A glutamate in the middle of an acidic helix face is the landmark of this site on the divalent-cation tolerance protein CutA, from the Parcubacteria group. The binder is an antibody Fv with a heavy chain (HC) and a light chain (LC), each numbered sequentially. Every structure and binding effect described here is computed, and none is measured.

Target: MTILYLVAANESEADEIAASLLEQKLIACAKKFETKSIFRWQGEIKKASEVILLLETEDRLFDEIEKEIAKVHSHKTFVLASIPTDKVSRGVKEWLEEELKQP

Starting design: VH: EVQLLESGGGLVQPGGSLRLSCAASGFLFGYWAMSWVRQAPGKGLEWVSAISASGGSTYYADSVKGRFTISRDNSKNTLYLQMNSLRAEDTAVYYCAKVTILLRAMSFWGQGTLVTVSS VL: DIVMTQSPDSLAVSLGERATINCKSSQSLFNSGYERDALAWYQQKPGQPPKLLIYWASTRDSGVPDRFSGSGSGTDFTLTISSLQAEDVAVYYCQQGYTDLVTFGQGTKVEIK

Predicted starting complex, target first:
């Protein structure tokens, strides 16, 4: 299992991205968190209200997921980061195999 | 596969009412904004109304504002258009469309249902 | 209340030749948050519903042939069919998505010469 970290600009963007990826079987689950961000951009410190998505999937689907997100993401450069897992609880591997797009 | 099936069209007299339905399948209906677009016979496309995924926000063209009401039932995967005080100029094929807000576009369209307002 | 004006209203093009359709908006469609123009193109073949071709002015929708391309920015946009095929006979519409109050161009009919 791989967890993908994605930042969406707002709830509508997060919801549409998650729905598209689930419908295509590119992810098995999306966890959505509202957040307040402080960050550096073009030499300034900026604030935004954003949404974090944690996407539960497999590493083999990363490139296809990135391609799909790039079609719809509000920013041309967006944060999508892969977080590999070491161990998962019983049944998770079978769940992912059942729910995700086959190789 | 995405499917949108409009129904409820027909012949109605001016001043009458109709309720259109759009049955949706093949996608997570409650996560997508929806729209009605109409096309009078031999004419171009006219946007009518849109509704947010949750149903919390609704939008109307000036030509229908106050007469038409868009709604949705996410438990039934169904979009509705209540049309009141119908006029001859409301005669059109009415399309149900799946909106992708992130594209600012209507990504999938139904086959349409004909509404005829005539004496 | 953004007015969308297409030109020409109709055109006839020989098979394999280039077809060019223009769309002009009454105000800029540039969305600064997305750094893109909120302009879409649709194809409507006879007896069929419209089909999305192009969004964000220049991005082809999935499954749309490479001969379709969109260009332009601000208020002036172009749909180009680089090599017209028989199946491209249709009416083409531009649409602004800059505001929540969507509007379409009047349509451009493309025929084979």
């Amino acid at each position: 299992m791989t967890i993908l970290y994605l930042v969406a600009a707002n709830e509508s963007e997060a919801d549409e991205i998650a729905a598209s990826l689930l419908e295509q079987k590119l992810i098995a689950c999306a966890k959505k968190f509202e957040t307040k961000s402080i960050f550096r951009w073009q030499g300034e410190i900026k604030k935004a209200s954003e949404v974090i998505l944690l996407l539960e999937t497999e590493d083999r689907l990363f490139d296809e997921i990135e391609k799909e997100i790039a079609k719809v993401h509000s920013h041309k450069t967006f944060v999508l980061a892969s977080i590999p897992t070491d161990k998962v609880s019983r049944g998770v591997k079978e769940w992912l195999e059942e729910e995700l797009k086959q190789p | 596969e995405v499917q949108l099936l409009e129904s409820g069209g027909g012949l109605v007299q001016p001043g009458g009412s109709l309720r259109l339905s759009c049955a949706a399948s093949g996608f997570l209906f409650g996560y997508w904004a929806m729209s009605w677009v109409r096309q009078a016979p031999g004419k171009g496309l006219e946007w009518v109304s849109a509704i947010s995924a949750s149903g919390g926000s609704t939008y109307y063209a000036d030509s229908v504002k106050g007469r038409f009401t868009i709604s949705r039932d996410n438990s039934k995967n169904t979009l509705y258009l209540q049309m009141n005080s119908l006029r001859a100029e409301d005669t059109a094929v009415y399309y149900c469309a799946k909106v992708t807000i992130l594209l600012r576009a209507m990504s999938f369209w139904g086959q349409g249902t004909l509404v005829t307002v005539s004496s | 209340d953004i007015v969308m004006t297409q030109s020409p209203d109709s055109l006839a093009v020989s098979l394999g030749e280039r077809a060019t359709i223009n769309c002009k908006s009454s105000q800029s469609l540039f969305n600064s948050g997305y750094e893109r123009d909120a302009l879409a193109w649709y194809q409507q073949k006879p007896g069929q519903p419209p089909k999305l071709l192009i969004y964000w002015a220049s991005t082809r929708d999935s499954g749309v042939p490479d001969r379709f391309s969109g260009s332009g920015s601000g208020t002036d946009f172009t749909l180009t069919i680089s090599s017209l095929q028989a199946e491209d006979v249709a009416v083409y519409y531009c649409q602004q998505g800059y505001t929540d109050l969507v509007t379409f161009g009047q349509g451009t009919k493309v025929e084979i010469k």

That glutamate, target E16, hydrogen-bonds to the backbone of HC I101 and L102. Further along the helix, HC L28, Y31 and W32 gather around target A19. The LC reaches a neighboring target loop at H73 and S74.

## Variant 1: HC W32Y/I101L

HC W32 lies against target E16, A19, S20 and E23 and hydrogen-bonds to E23, while the backbone of HC I101 bonds to E16. Predicted binding is greatly reduced, and the starting sequence remains the working design. The variant has no reliable placement on the target. Tyrosine may be unable to match the indole's breadth and hydrogen bond, but the two replacements cannot be judged separately.

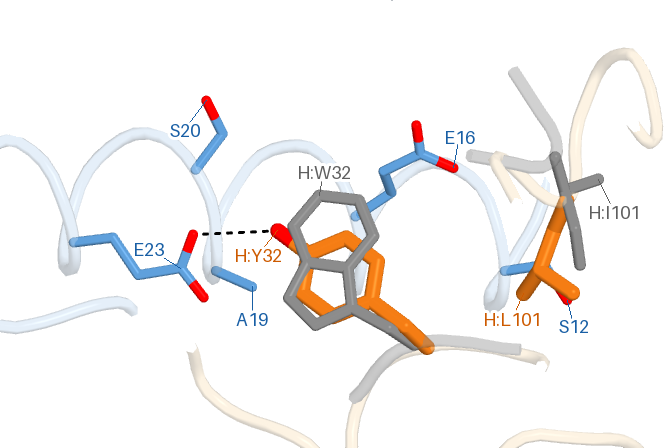
HC W32Y/I101L near target S12, E16, A19, S20 and E23, with old side chains gray, new ones orange and target residues blue. The close-ups each come from a single predicted structure, whose polar contacts are dashed; the text goes by what most predictions agree on, which may be fewer bonds.

## Variant 2: HC Y31G/LC G33R

HC Y31 rests on target A19, and LC G33 only grazes target S74 and H75. The pair is computed to be favorable, and both replacements enter the working design.

HC G31 sits lightly by target D15, E16 and A19, while LC R33 contacts A9. LC Y34 gains a hydrogen bond to target E13, and LC R36 loses its bond to the H73 backbone. Less bulk against the helix could help, as could positive charge near an acidic surface, but neither effect is isolated.

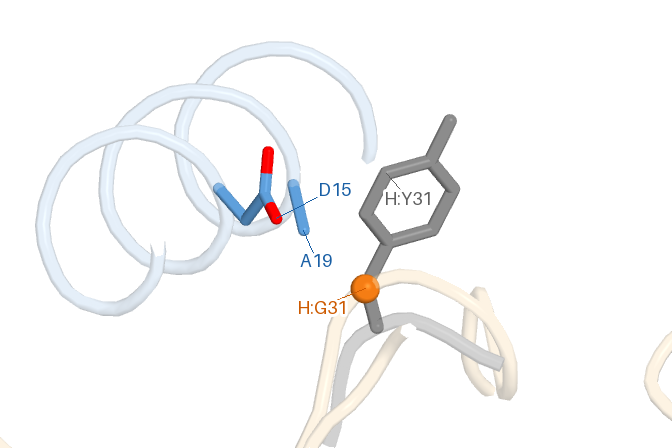
HC Y31G with target D15 and A19.

## Variant 3: LC E35G

LC E35 makes marginal contact with target W41 and K76. With glycine here, predicted binding is essentially unchanged, so E35 stays. The G35 backbone hydrogen-bonds to target H75, the LC R33 backbone to K76, and LC R36 to S74. The new bonds may simply offset the cost of a more flexible loop.

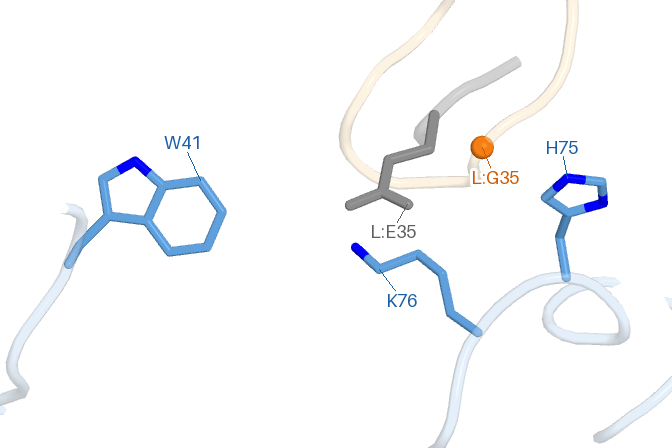
LC E35G with target W41, H75 and K76.

## Variant 4: LC Y34F

LC Y34 hydrogen-bonds to target E13 and leans on both E13 and S74. Removing its hydroxyl improves predicted binding, and F34 is carried forward.

The ring now only brushes target E13, V72 and H75, but HC I101 gains packing against S12 and E13. Giving up the hydrogen bond may let the HC loop settle closer to the helix.

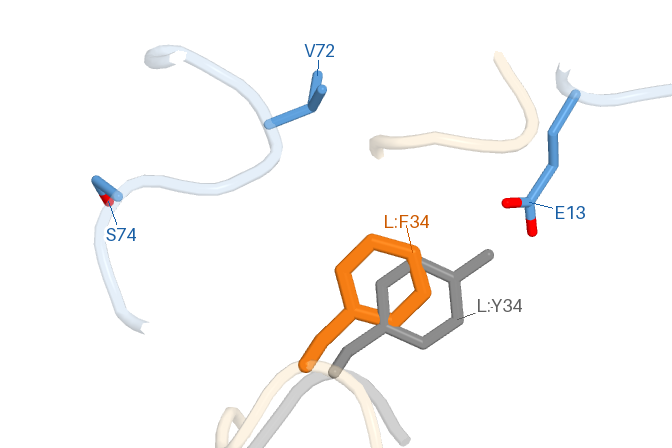
LC Y34F with target E13, V72 and S74.

## Variant 5: HC V99K

HC V99 is at the very edge of contact with target E16. The lysine variant is about equal by the score and is not adopted. K99 is just as peripheral and forms no salt bridge, which suggests that a positive charge needs closer placement to profit from the acidic helix.

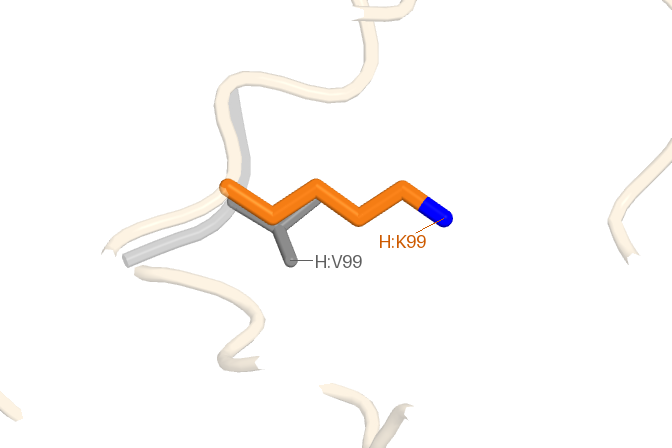
HC V99K, with no target residue close enough to be drawn.

## Variant 6: LC F34I

LC F34 lightly touches target E13, V72 and H75. Isoleucine is computed to be unfavorable, and the working design keeps the ring. I34 only skims target S74, HC I101 comes away from S12 and E13, and HC L102 leaves I17. A branched aliphatic side chain may support the adjacent HC loop less well than a flat ring does.

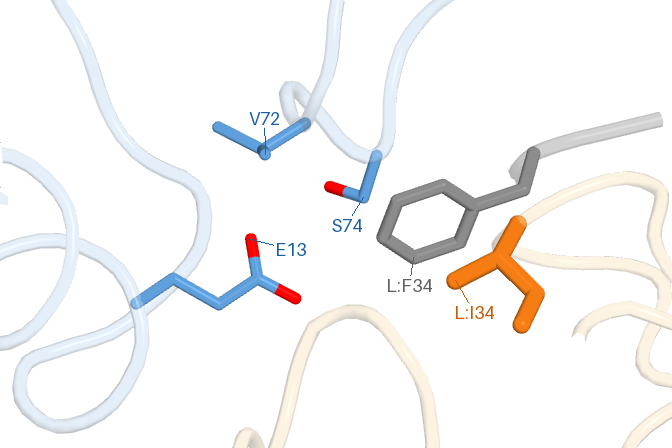
LC F34I with target E13, V72 and S74.

## Variant 7: LC R36Y

In the working design, LC R36 lies against target H75 and hydrogen-bonds to it. Predicted binding falls sharply with tyrosine, so R36 is retained. No dependable complex emerges. Arginine's flexible reach and hydrogen-bond donors probably suit this target loop better than a rigid ring.

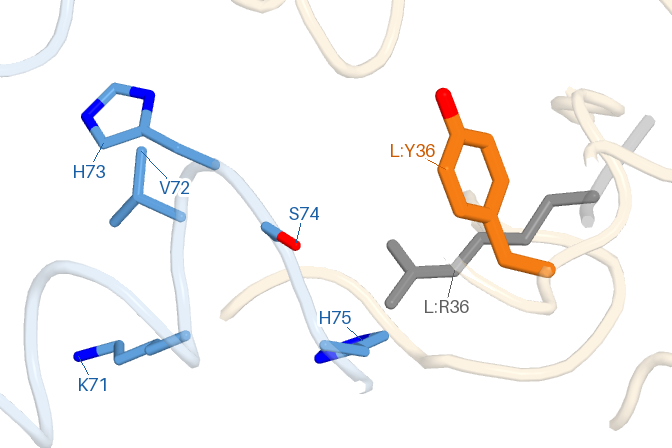
LC R36Y with target K71, V72, H73, S74 and H75.

## Variant 8: HC F27I/LC R33N

HC F27 scarcely reaches target E23, whereas LC R33 now forms a salt bridge with target E13. The variant is far inferior by the score and is set aside. Its position on the target is uncertain. Short, neutral asparagine cannot make the salt bridge, but losing the HC F27 ring could also disturb its own loop.

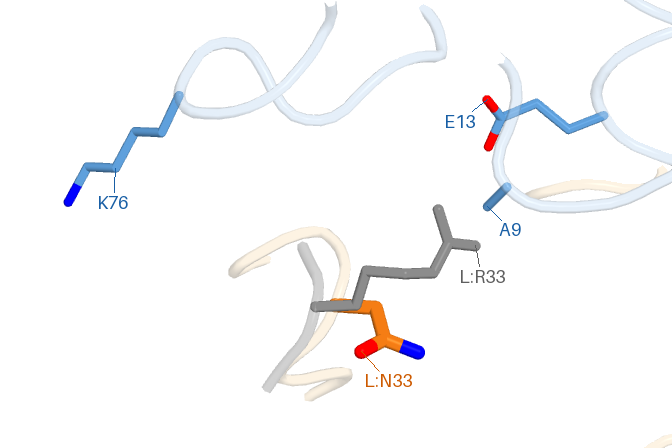
LC R33N with target A9, E13 and K76.

## Variant 9: HC L28S/W32N

HC L28 covers target A19, L22 and E23, with a backbone hydrogen bond to E23. HC W32 spans target E16, A19, S20 and E23 and also bonds to E23. Together the replacements are computed to be strongly unfavorable, and neither is kept.

The model finds no convincing docked arrangement. Small polar side chains would leave the nonpolar patch at target A19 and L22 poorly covered, though each replacement's share is unknown.

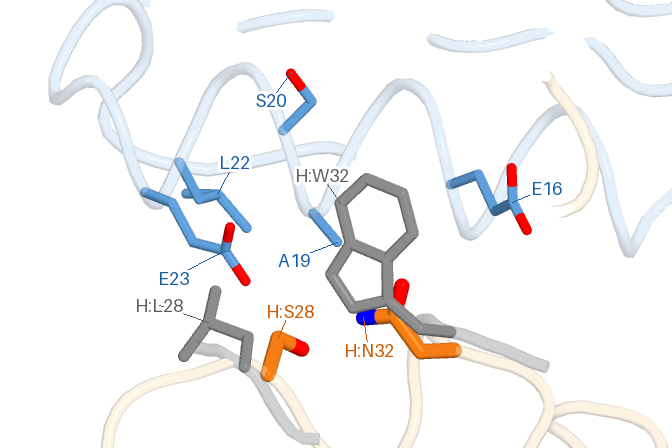
HC L28S/W32N with target E16, A19, S20, L22 and E23.

## Variant 10: LC F34Q

Glutamine takes the place of the ring that brushes target E13, V72 and H75. Predicted binding is reduced, and LC F34 stays. Q34 retains only a faint contact with target V72, while HC I101 loses S12 and E13 and HC L28 loses L22. Taken with tyrosine and isoleucine, this suggests a preference for an aromatic ring without a polar tip.

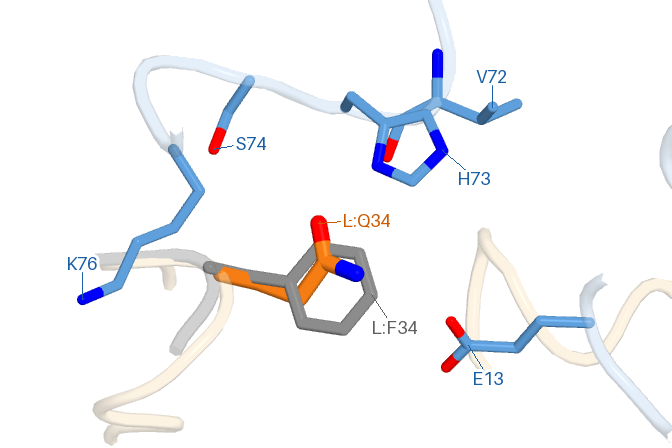
LC F34Q with target E13, V72, H73, S74 and K76.

## Variant 11: LC R33K

LC R33 pairs with the carboxylate of target E13, and lysine preserves its positive charge. The variant is inferior by the score, leaving arginine in place. K33 still forms the salt bridge and adds contact with target S74, but HC I101 no longer rests on E13. Charge alone seems insufficient, and arginine's broad guanidinium group may hold E13 in a better position.

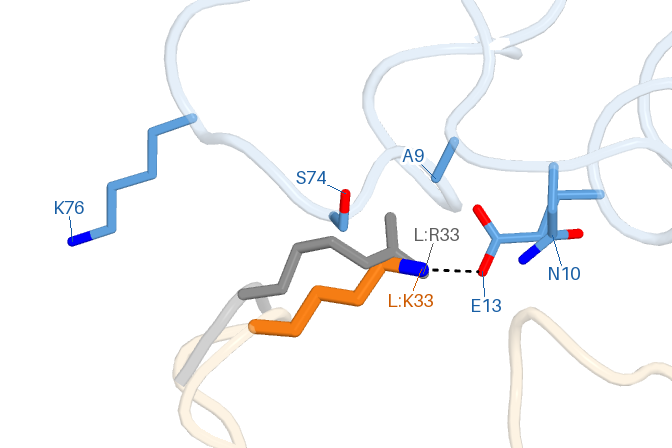
LC R33K with target A9, N10, E13, S74 and K76.

## Variant 12: HC R104S

HC R104 has only a glancing contact with target E13. Serine leaves predicted binding about the same, and the working design does not change. S104 makes no persistent contact with the target. This arginine apparently sits too far out for its charge to contribute much.

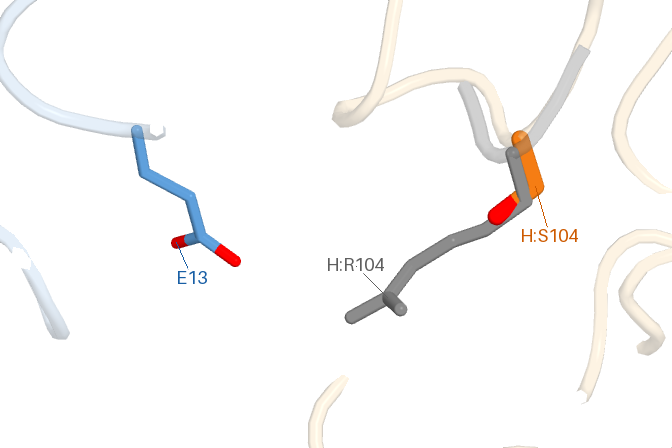
HC R104S with target E13.

## Variant 13: HC L102I

HC L102 nestles among target E13, E16, I17 and V72, its backbone bonded to E16. Its isomer is computed to be unfavorable and is not taken up.

I102 keeps the hydrogen bond but no longer packs against target E16. HC L28 also loses A19, and HC I101 loses S12 and E13. Branching closer to the backbone probably fits this hollow less well.

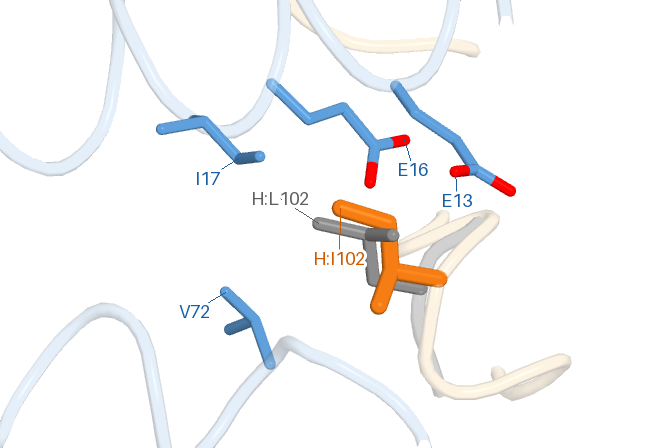
HC L102I with target E13, E16, I17 and V72.

## Variant 14: HC L103M

HC L103 now makes only slight contact with target V72. Methionine is computed to be roughly neutral, so leucine remains. M103 has no lasting target contact, and HC I101 loses its packing on S12 and E13. That loss comes without a clear penalty here, so it is unlikely to explain the other outcomes by itself.

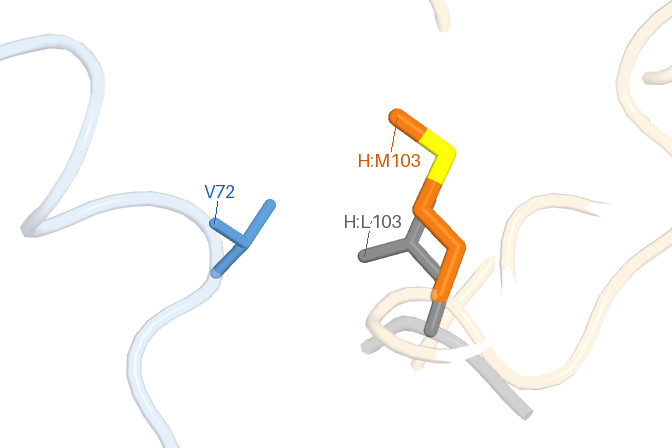
HC L103M with target V72.

## Variant 15: HC G31R/LC R36Q

HC G31 lies loosely beside target D15, E16 and A19, and LC R36 contacts and hydrogen-bonds to target H75. Predicted binding is much reduced, and both replacements are dropped. The variant cannot be placed with confidence. Arginine at HC 31 may crowd the helix despite its complementary charge, or glutamine at LC 36 may lack the necessary reach and charge, or both.

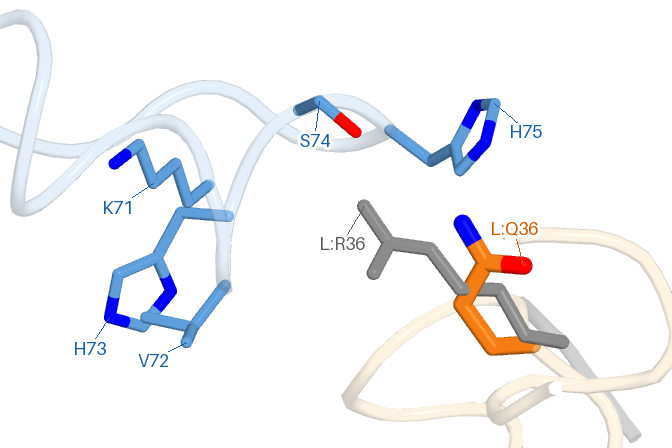
LC R36Q, with the variant laid onto the earlier design's pose, beside target K71, V72, H73, S74 and H75.

## Variant 16: HC A53S

HC A53 just reaches target D15. The serine variant is superior by the score and becomes the working design.

S53 sits against target D15 and hydrogen-bonds to it, and HC G31 gains a backbone-to-backbone hydrogen bond with E16. A small hydroxyl probably suits this spot because it gives the aspartate a partner while adding little bulk.

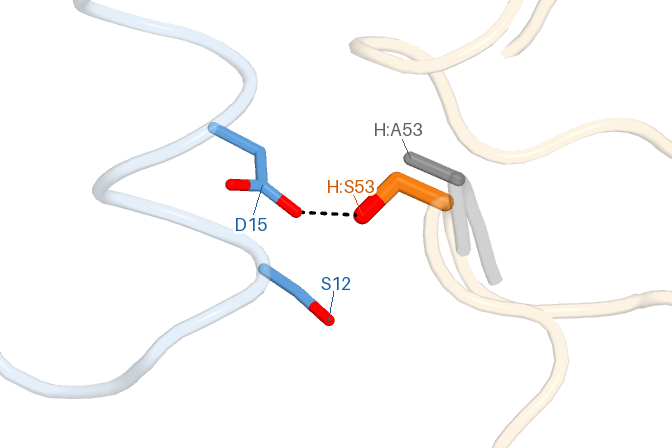
HC A53S with target S12 and D15.

## Variant 17: HC L102E

HC L102 fills the space between target E13, E16, I17 and V72 and bonds to E16 through its backbone. Glutamate is computed to be highly unfavorable, and leucine is kept. The new carboxylate lies close to those of target E13 and E16, and HC I101 loses contact with E13. Charge repulsion, together with the loss of nonpolar packing, is the likely cause.

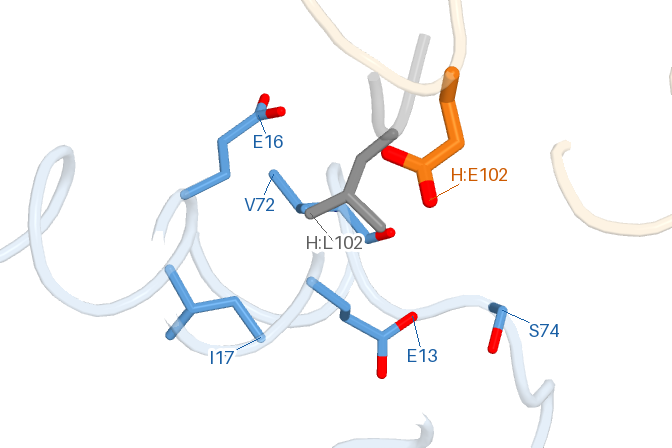
HC L102E with target E13, E16, I17, V72 and S74.

## Variant 18: HC L102I

Isoleucine again replaces the leucine among target E13, E16, I17 and V72, this time with HC S53 present. Predicted binding is reduced, so L102 stays. I102 keeps all of leucine's packing partners and the backbone bond to E16, so the contacts do not explain the result. A subtler mismatch of shape would fit both isoleucine variants.

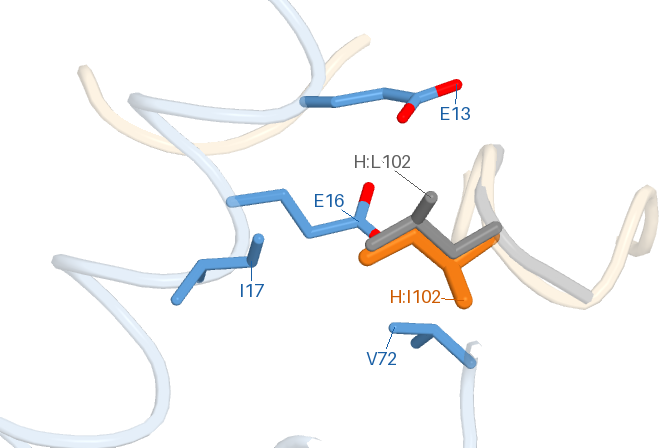
HC L102I with target E13, E16, I17 and V72.

## The final design

The best design overall is variant 16, which carries HC Y31G/A53S and LC G33R/Y34F. Its predicted binding is greatly improved over the start, and its interface is modelled with confidence.

Final design: VH: EVQLLESGGGLVQPGGSLRLSCAASGFLFGGWAMSWVRQAPGKGLEWVSAISSSGGSTYYADSVKGRFTISRDNSKNTLYLQMNSLRAEDTAVYYCAKVTILLRAMSFWGQGTLVTVSS VL: DIVMTQSPDSLAVSLGERATINCKSSQSLFNSRFERDALAWYQQKPGQPPKLLIYWASTRDSGVPDRFSGSGSGTDFTLTISSLQAEDVAVYYCQQGYTDLVTFGQGTKVEIK

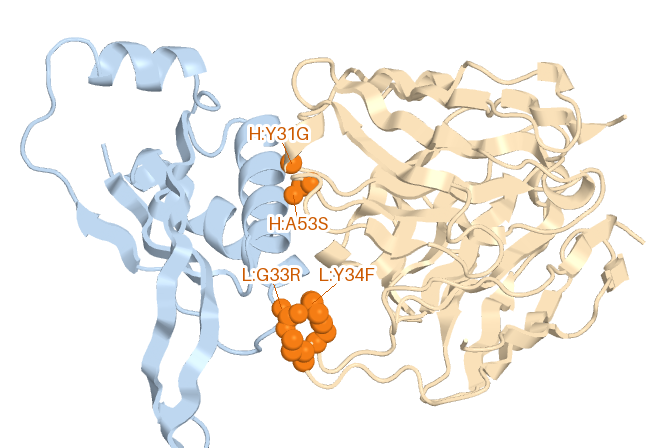
The whole final complex, with the target pale blue, the binder pale orange and side chains that differ from the start as orange spheres.

## What the target wants

The predictions favor a binder that covers the helix's nonpolar surfaces and meets its carboxylates with well-placed donors. At the center, target E16 bonds to the backbones of HC G31, I101 and L102, with HC T100 alongside. HC 102 is best as leucine, reaching target I17 and V72. HC L28 and W32 supply large hydrophobic side chains around target A19 and hydrogen bonds to E23, although they were replaced only in combinations. The same caveat applies to glycine at HC 31.

Around this core, the predictions favor serine at HC 53 for target D15, arginine at LC 33 for target E13, and phenylalanine at LC 34, which ends up against target S74. Arginine is also worth keeping at LC 36, even though it is not among the final model's main contacts. HC 99, 103 and 104 tolerate the replacements tried. So did LC 35 in an earlier background, although its glutamate forms a salt bridge with target K76 in the final model.

The changes to avoid are negative charge or early branching at HC 102, tyrosine at LC 36, loss of the ring at LC 34, and shrinking HC 28 and 32 together. Placement appears to count for more than the mere presence of a charge or hydrogen bond, since neither reliably improves predicted binding here.